Designing an antibody against RraB

The target is RraB from Alteromonadaceae, an inhibitor of ribonuclease E.

Target sequence: MVAAKLERIANSGIDISGAHEVEFEFLVNTQKLAKDLVRHFYHPDNSMRTAIKKNRSHSGYIVKLRIDSYLTIKAISENLVWLNKKAKSNFAELESWRVVLRT

Starting antibody Fv: VH: EVQLVESGGALVQPGRSLRLSCAASGFTFDKYEMHWVRQAPGKGLEWVSGIKYDGSDTGYADSVKGRFTISRDNAKNSLYLQVNSLRAEDTALYYCVKGGPYSDDDGIKRGLSPYWGQGTLVTVSS VL: DIVMTQFPLSLPVTPGEPASISCRSSQSVLHSNGFNLLDWYLQKPGQSPQLLIYLAEDRASGVPDRFSGSGSGTDFTLKISRVEAEDVGVYYCMQSLSWPTFGQGTRLEIK

Structure prediction before any mutation:
């Protein structure tokens, strides 16, 4: 799962050495819960990047969080464990993650 | 950690020009919006200009449009303000201010952060 | 431009008593994500501005709980439940739904 996804990223020709920006997505049922989850991560003096998007196909919300991480099985897996724990305690579901690619 | 150091402020005559600079360190400069905010002596805060993380968009207060130009050099972690056709009312302390991180359309936008420089003084006097 | 209007512009207060400052925007600063993009700053005499409140109601790090922000859309209020001598200075509201704009400032003074 993590290993297979990282292998696909490496095989796509992306240089996976060093730190990258990784985006995690959470499903949340209400705007209030989405805002509460964002307040858990967001602070004006930290560098964590958050977003809330209304899910137009469903009645819920998507919370996005970007973290700097190495693209290793260990680093990604540790983030997933930590974030999954935070999601459960905030009535959210950790849905997916991706590497953010920028020009 | 985060440091913003302004320079280039001076005493100048009306009609002259200056280039203000801000050297940034302690954060990934090319991920953040940057701003200039000024304060005339004894007066309130006035946002002057802002620039997106990649320089793709800029904004100006009506009081400075056409006279001031904001720019950035992400390779040098530097923010600039070219201030032309200076007037007495441009006399102020000019702050460099870190903005919020770049965001997608749905991102939480924050214009200014807690991180402000000490300011550089521009005095326009005949 | 979104115009920010503060009231009152001058606020003399007796220490220990409450204070209230109003801020009105010329258009709503409520983002589609459900947050009001409205900050409050305090500039103490001889100092750079410091952030007090962000997202209309959230206190910045180190800000005492006697400070609270409220409001939505176009009308916002900063309250100080019990004014202390160290609270003297000029208070600014600022919107960031677009390029930032500040209110005129409210000068809080000890009476």
């Amino acid at each position: 799962m993590v290993a297979a996804k990282l292998e696909r990223i490496a095989n796509s020709g992306i240089d996976i050495s060093g730190a990258h920006e990784v985006e995690f997505e959470f499903l949340v049922n209400t705007q209030k819960l989405a805002k509460d989850l964002v307040r858990h991560f967001y602070h004006p003096d930290n560098s964590m990047r958050t977003a809330i998007k209304k899910n137009r196909s469903h009645s819920g919300y998507i919370v996005k969080l970007r973290i700097d991480s190495y693209l290793t099985i260990k680093a990604i897996s540790e983030n997933l464990v930590w974030l999954n724990k935070k999601a459960k305690s905030n009535f959210a579901e950790l849905e997916s993650w991706r590497v953010v690619l920028r020009t | 950690e985060v440091q913003l150091v302004e320079s280039g402020g001076a005493l100048v005559q009306p009609g002259r020009s200056l280039r203000l600079s801000c050297a940034a360190s302690g954060f990934t400069f090319d991920k953040y919006e940057m701003h200039w905010v000024r304060q005339a002596p004894g007066k309130g805060l006035e946002w002057v200009s802002g620039i997106k993380y990649d320089g793709s968009d800029t904004g100006y207060a009506d009081s400075v449009k056409g006279r001031f130009t904001i720019s950035r050099d992400n390779a040098k972690n530097s923010l600039y303000l070219q201030v032309n056709s200076l007037r007495a009312e441009d006399t102020a302390l000019y702050y460099c201010v870190k903005g919020g991180p770049y965001s997608d359309d749905d991102g939480i936008k924050r214009g200014l952060s807690p991180y402000w420089g000490q300011g550089t003084l521009v005095t326009v006097s005949s | 431009d979104i115009v920010m209007t503060q009231f009152p512009l001058s606020l003399p207060v007796t220490p220990g008593e409450p204070a209230s400052i109003s801020c009105r925007s010329s258009q709503s600063v409520l983002h589609s994500n459900g947050f009001n993009l409205l900050d409050w700053y305090l500039q103490k005499p001889g100092q750079s501005p410091q952030l007090l409140i962000y997202l209309a109601e959230d206190r910045a790090s180190g800000v005492p709980d006697r400070f609270s922000g409220s409001g939505s859309g176009t009308d916002f209020t900063l309250k100080i439940s019990r004014v202390e001598a160290e609270d003297v200075g000029v208070y600014y509201c600022m919107q960031s739904l677009s390029w930032p704009t500040f209110g005129q400032g409210t000068r809080l003074e000890i009476k």

Numbering is sequential along each chain. The target site spans a helix (Q31 to R39), a loop (Y42 to M48), and strands bearing E21, R49 to K53, K64, R66 and D68, with R102 nearby. All structures and outcomes here are plausible model predictions that no experiment has checked. Each design is compared with the baseline, the best design so far.

1. What does light-chain N33T/A60F, in CDR-L1 and CDR-L2, do? Result: a predicted gain, and both mutations enter the baseline. Position 33 trades a backbone hydrogen bond to target Q31 for packing on I52. F60 reaches target P44 and D45, where alanine made no steady contact. Added nonpolar packing probably helps, though neither mutation is tested alone.

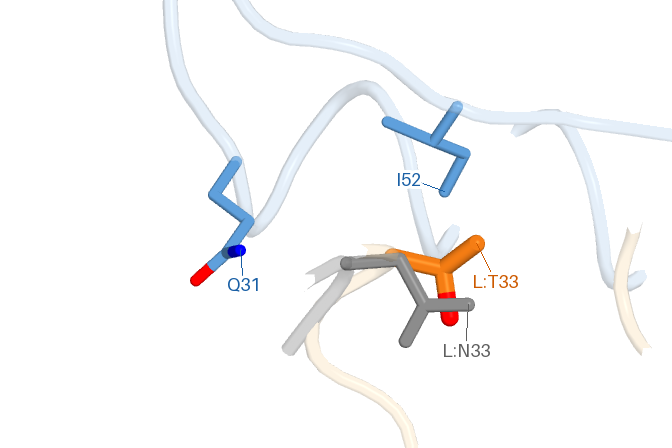
Light-chain N33T beside target Q31 and I52, with the old side chain gray, the new one orange and target residues blue. The close-ups each come from a single predicted structure, whose polar contacts are dashed; some don't hold up in repeat predictions, and the text doesn't count them.

2. How does heavy-chain P114L, in CDR-H3, fare? Result: it is predicted to be deleterious, so proline stays. Packing shifts from target P44 to D45, and light-chain F60 picks up target H43. Proline may fit P44 better or hold the antibody loop in shape.

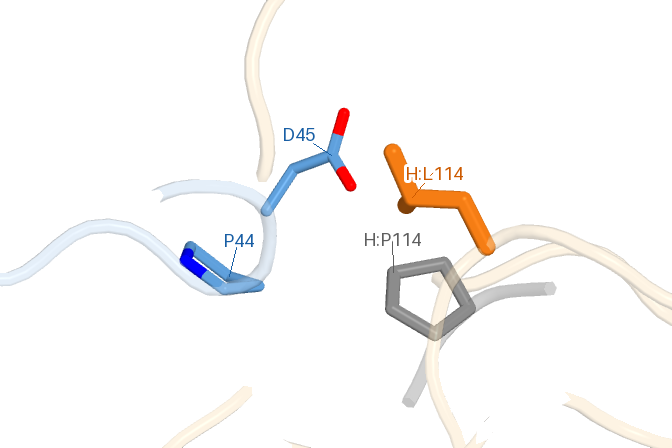
Heavy-chain P114L with target P44 and D45.

3. What follows from heavy-chain R110K, in CDR-H3? Result: it is superior by the score and becomes the baseline. Arginine packed on target Y42 and P44. Lysine keeps Y42 and hydrogen-bonds to N46 and the backbone of H43, N46 and M48. Its compact ammonium group probably suits this cluster of oxygens better than arginine's broad tip.

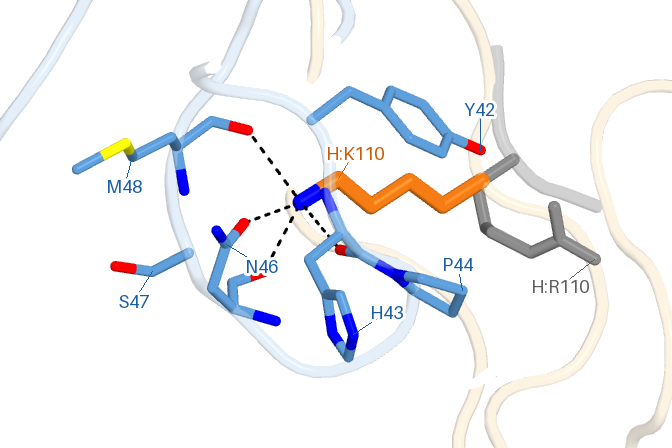
Heavy-chain R110K with the target loop from Y42 to M48.

4. What about heavy-chain K110Y with light-chain S98E, in CDR-L3? Result: a predicted loss, and neither is kept. Tyrosine packs on target Y42, S47 and M48 but retains only the M48 hydrogen bond, while heavy-chain D104 loses its salt bridge to target R66. Light-chain position 98 makes no steady contact either way, which points toward the tyrosine as the cause.

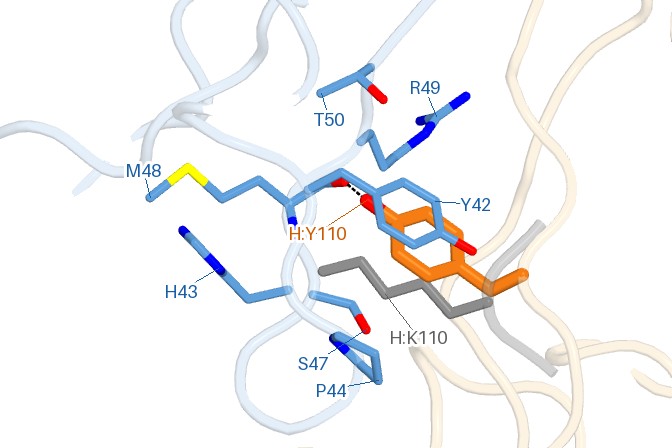
Heavy-chain K110Y with target residues including Y42, S47 and M48.

5. How does heavy-chain G107F, in CDR-H3, compare? Result: it is predicted to be beneficial and joins the baseline. Glycine only grazed target T50 and A51, whereas phenylalanine lies against R49, T50, A51, K64 and R66. The ring seems to cover vacant strand surface, where long basic side chains offer nonpolar stems. This apparently outweighs heavy-chain I108 losing its packing on target T50.

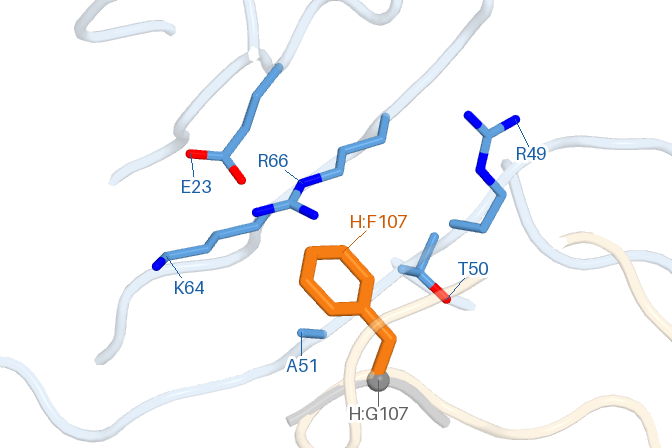
Heavy-chain G107F with target R49, T50, A51, K64 and R66.

6. What does heavy-chain P101H/S103M do in CDR-H3? Result: a large predicted loss, leaving the baseline unchanged. Both positions still touch target R49, but position 101 moves from S47 to N46. Heavy-chain K110 loses its packing on target Y42 and its backbone bonds to H43 and N46. The bulkier pair may disturb the lysine's fit.

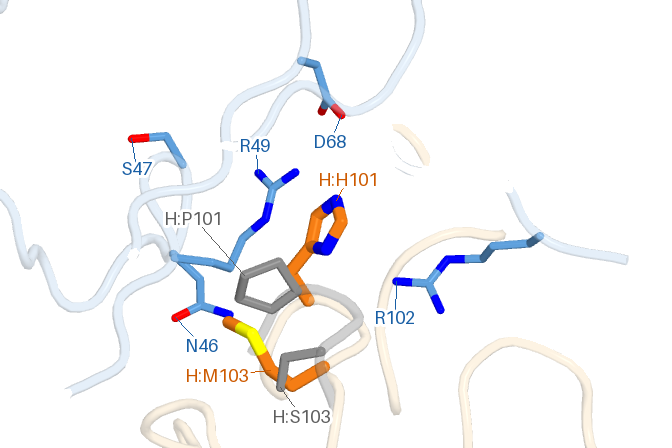
Heavy-chain P101H/S103M with target N46, S47 and R49.

7. How does heavy-chain Y102N/F107V, also in CDR-H3, fare? Result: it is inferior by the score and is dropped. Tyrosine packed on target E21, R49 and R102 and hydrogen-bonded to R49 and D68; asparagine merely brushes the two arginines. Valine keeps only R49 of phenylalanine's partners. Both smaller residues cover less surface, and either could be responsible.

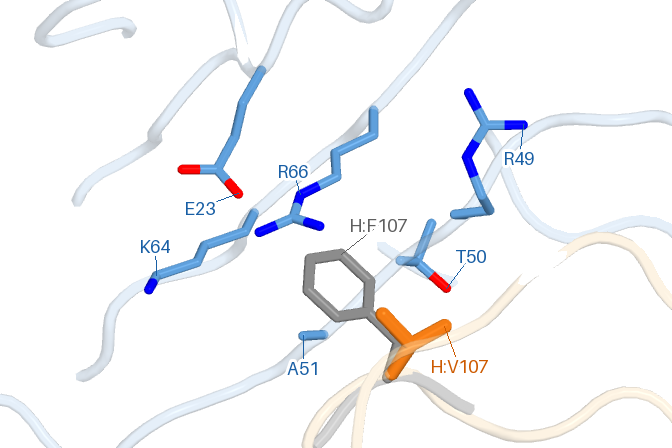
Heavy-chain F107V with target R49, T50, A51, K64 and R66.

8. What does heavy-chain K110Y do alone? Result: it is predicted to be deleterious, and lysine remains. The ring packs on target Y42, P44 and M48, but the bonds to H43 and N46 disappear, as does the salt bridge from heavy-chain D104 to target R66. Extra packing seems a poor substitute for these polar contacts, and S98E is not needed to explain design 4.

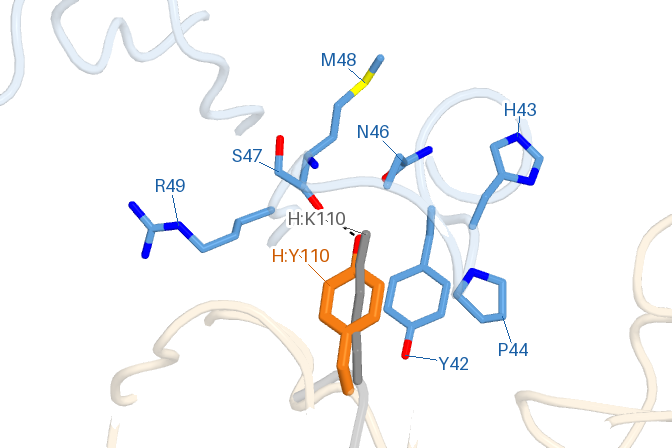
Heavy-chain K110Y with target residues including Y42, P44 and M48.

9. What is the effect of heavy-chain Y102R? Result: it is predicted to be neutral and is not adopted. Tyrosine's packing and hydrogen bonds give way to a salt bridge with target E21, at the price of a like charge near target R102. The new attraction may roughly offset the costs.

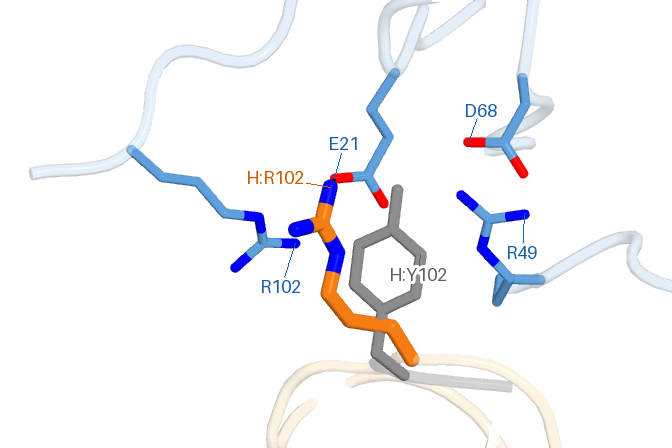
Heavy-chain Y102R with target E21, R49, D68 and R102.

10. How does heavy-chain D106H, in CDR-H3, compare? Result: the score is about level, so aspartate stays. Its packing and salt bridge with target K53 are replaced by glancing contacts with A51, K53 and K64. That salt bridge may be worth little, as is common for charge pairs exposed to water.

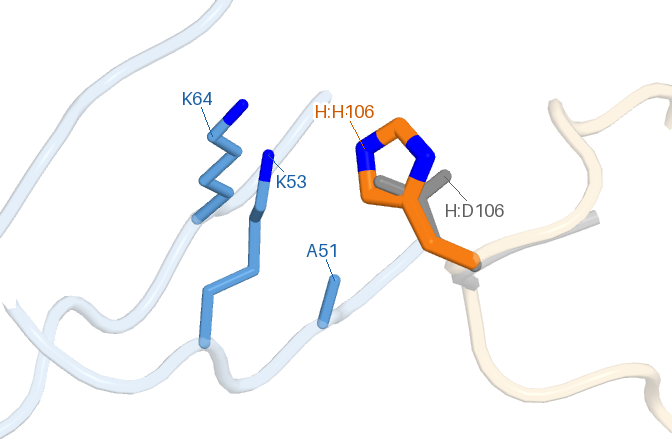
Heavy-chain D106H with target A51, K53 and K64.

11. What happens with heavy-chain S113G, in CDR-H3? Result: no clear change is predicted, and the baseline stands. Both residues only skim target P44, so the serine side chain probably contributes little. A new hydrogen bond from heavy-chain Y102 to target R102 brings no evident benefit.

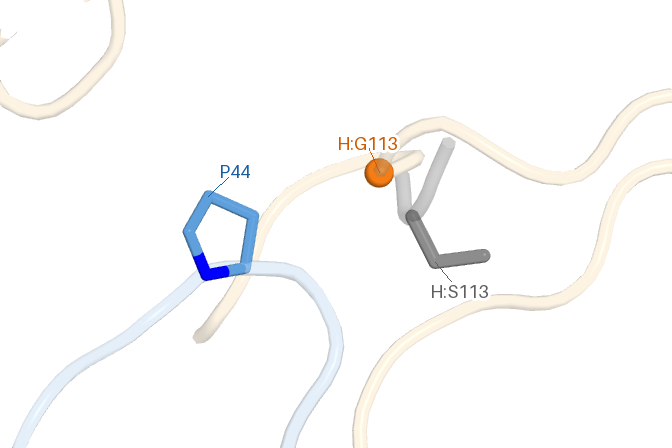
Heavy-chain S113G with target P44.

12. And light-chain S32P, in CDR-L1? Result: it is predicted to be neutral, and serine is retained. A faint contact with target I52 vanishes, while the backbone of heavy-chain K109 gains a hydrogen bond to target Y42. Position 32 appears too peripheral for this swap to matter.

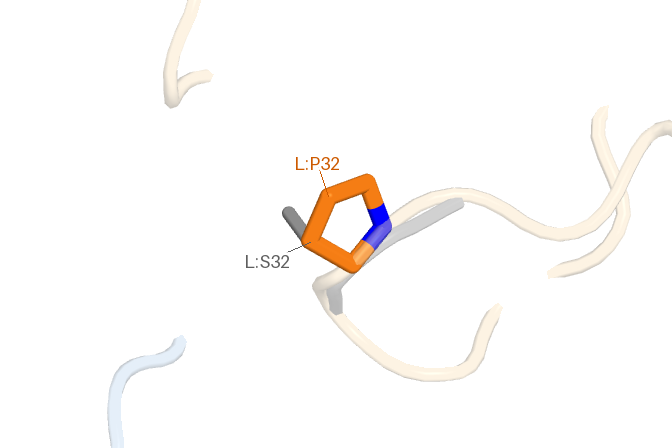
Light-chain S32P, with no target residue near enough to draw.

13. What comes of heavy-chain Y102L with light-chain F35W, in CDR-L1? Result: a predicted loss, and both are discarded. Leucine keeps the backbone bond to target R49 and packing on R102 but loses tyrosine's other contacts. Tryptophan covers target K35, V38 and R39 as phenylalanine did. However, light-chain T33 leaves target A51 and I52, and light-chain G34 loses its bond to target K35. The larger ring may displace its neighbours, though leucine could also be at fault.

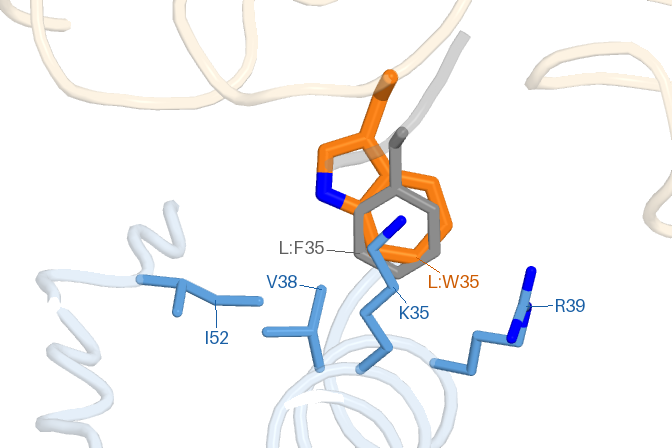
Light-chain F35W with target K35, V38, R39 and I52.

14. How does heavy-chain K110A with light-chain F60A fare? Result: it is inferior by the score, so the baseline holds. A110 scarcely reaches target Y42 and forms none of lysine's hydrogen bonds, while A60 gives up target P44 and D45. Both likely loosen the hold on the same target loop, in unknown proportions.

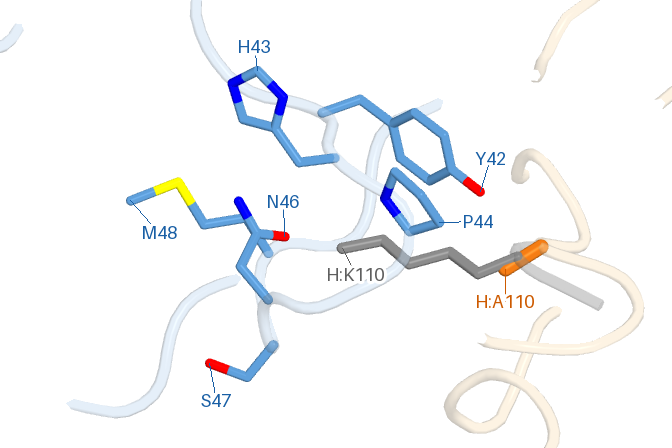
Heavy-chain K110A with the target loop from Y42 to M48.

15. What does heavy-chain I108Y/S113Y do in CDR-H3? Result: it is predicted to be strongly deleterious and is set aside. Position 108 keeps its backbone bond with target T50, but its packing moves from Y42 to T50 and A51. Y113 reaches target D45, which heavy-chain Y115 no longer touches. Crowding is plausible, though the contacts do not fully explain so large a loss.

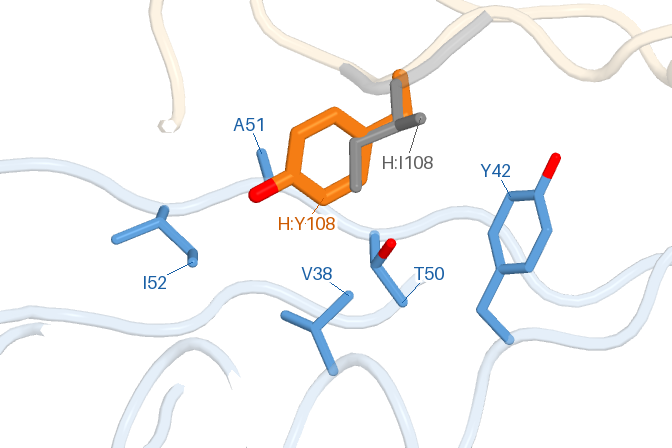
Heavy-chain I108Y with target V38, Y42, T50, A51 and I52.

16. What about heavy-chain D106E/K110Y? Result: a predicted loss, and neither is carried forward. The longer glutamate switches the salt bridge from target K53 to K64. Tyrosine packs on target Y42, H43 and P44, again keeping only the M48 hydrogen bond. Given design 8, K110Y could account for the outcome.

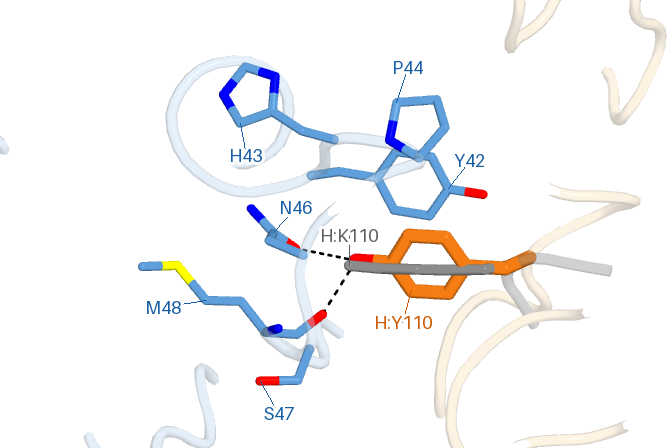
Heavy-chain K110Y with target residues including Y42, H43, P44 and M48.

The best design overall is design 5, carrying light-chain N33T/A60F and heavy-chain G107F/R110K. It is far superior to the start by the score, and its interface is predicted with confidence.

Final sequence: VH: EVQLVESGGALVQPGRSLRLSCAASGFTFDKYEMHWVRQAPGKGLEWVSGIKYDGSDTGYADSVKGRFTISRDNAKNSLYLQVNSLRAEDTALYYCVKGGPYSDDDFIKKGLSPYWGQGTLVTVSS VL: DIVMTQFPLSLPVTPGEPASISCRSSQSVLHSTGFNLLDWYLQKPGQSPQLLIYLAEDRFSGVPDRFSGSGSGTDFTLKISRVEAEDVGVYYCMQSLSWPTFGQGTRLEIK

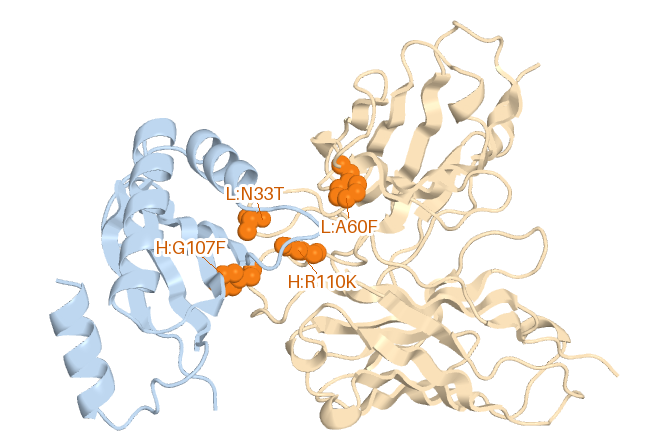
The final complex, with the target pale blue, the antibody pale orange and the changed side chains as orange spheres.

The predictions favor a lysine at heavy-chain 110, bonding into the target loop from Y42 to M48, and an aromatic ring at heavy-chain 107, covering the strands around target R49 to A51. They also favor proline at heavy-chain 114 against target P44 and, as a pair, threonine at light-chain 33 and phenylalanine at light-chain 60.

In the model, heavy-chain I108 and light-chain F35 and Y54 supply further packing on the target's helix and loop. Acidic light-chain E57 and D58 meet target R39, and heavy-chain D104 meets target R66 and R102, though these acids are never varied. Heavy-chain Y102R, D106H and S113G and light-chain S32P appear tolerated.

The predictions disfavor tyrosine or arginine in place of heavy-chain K110, leucine at heavy-chain 114, and shrinking heavy-chain 102 and 107 together. Above all, they weigh against the bulkier heavy-chain pairs P101H/S103M and I108Y/S113Y.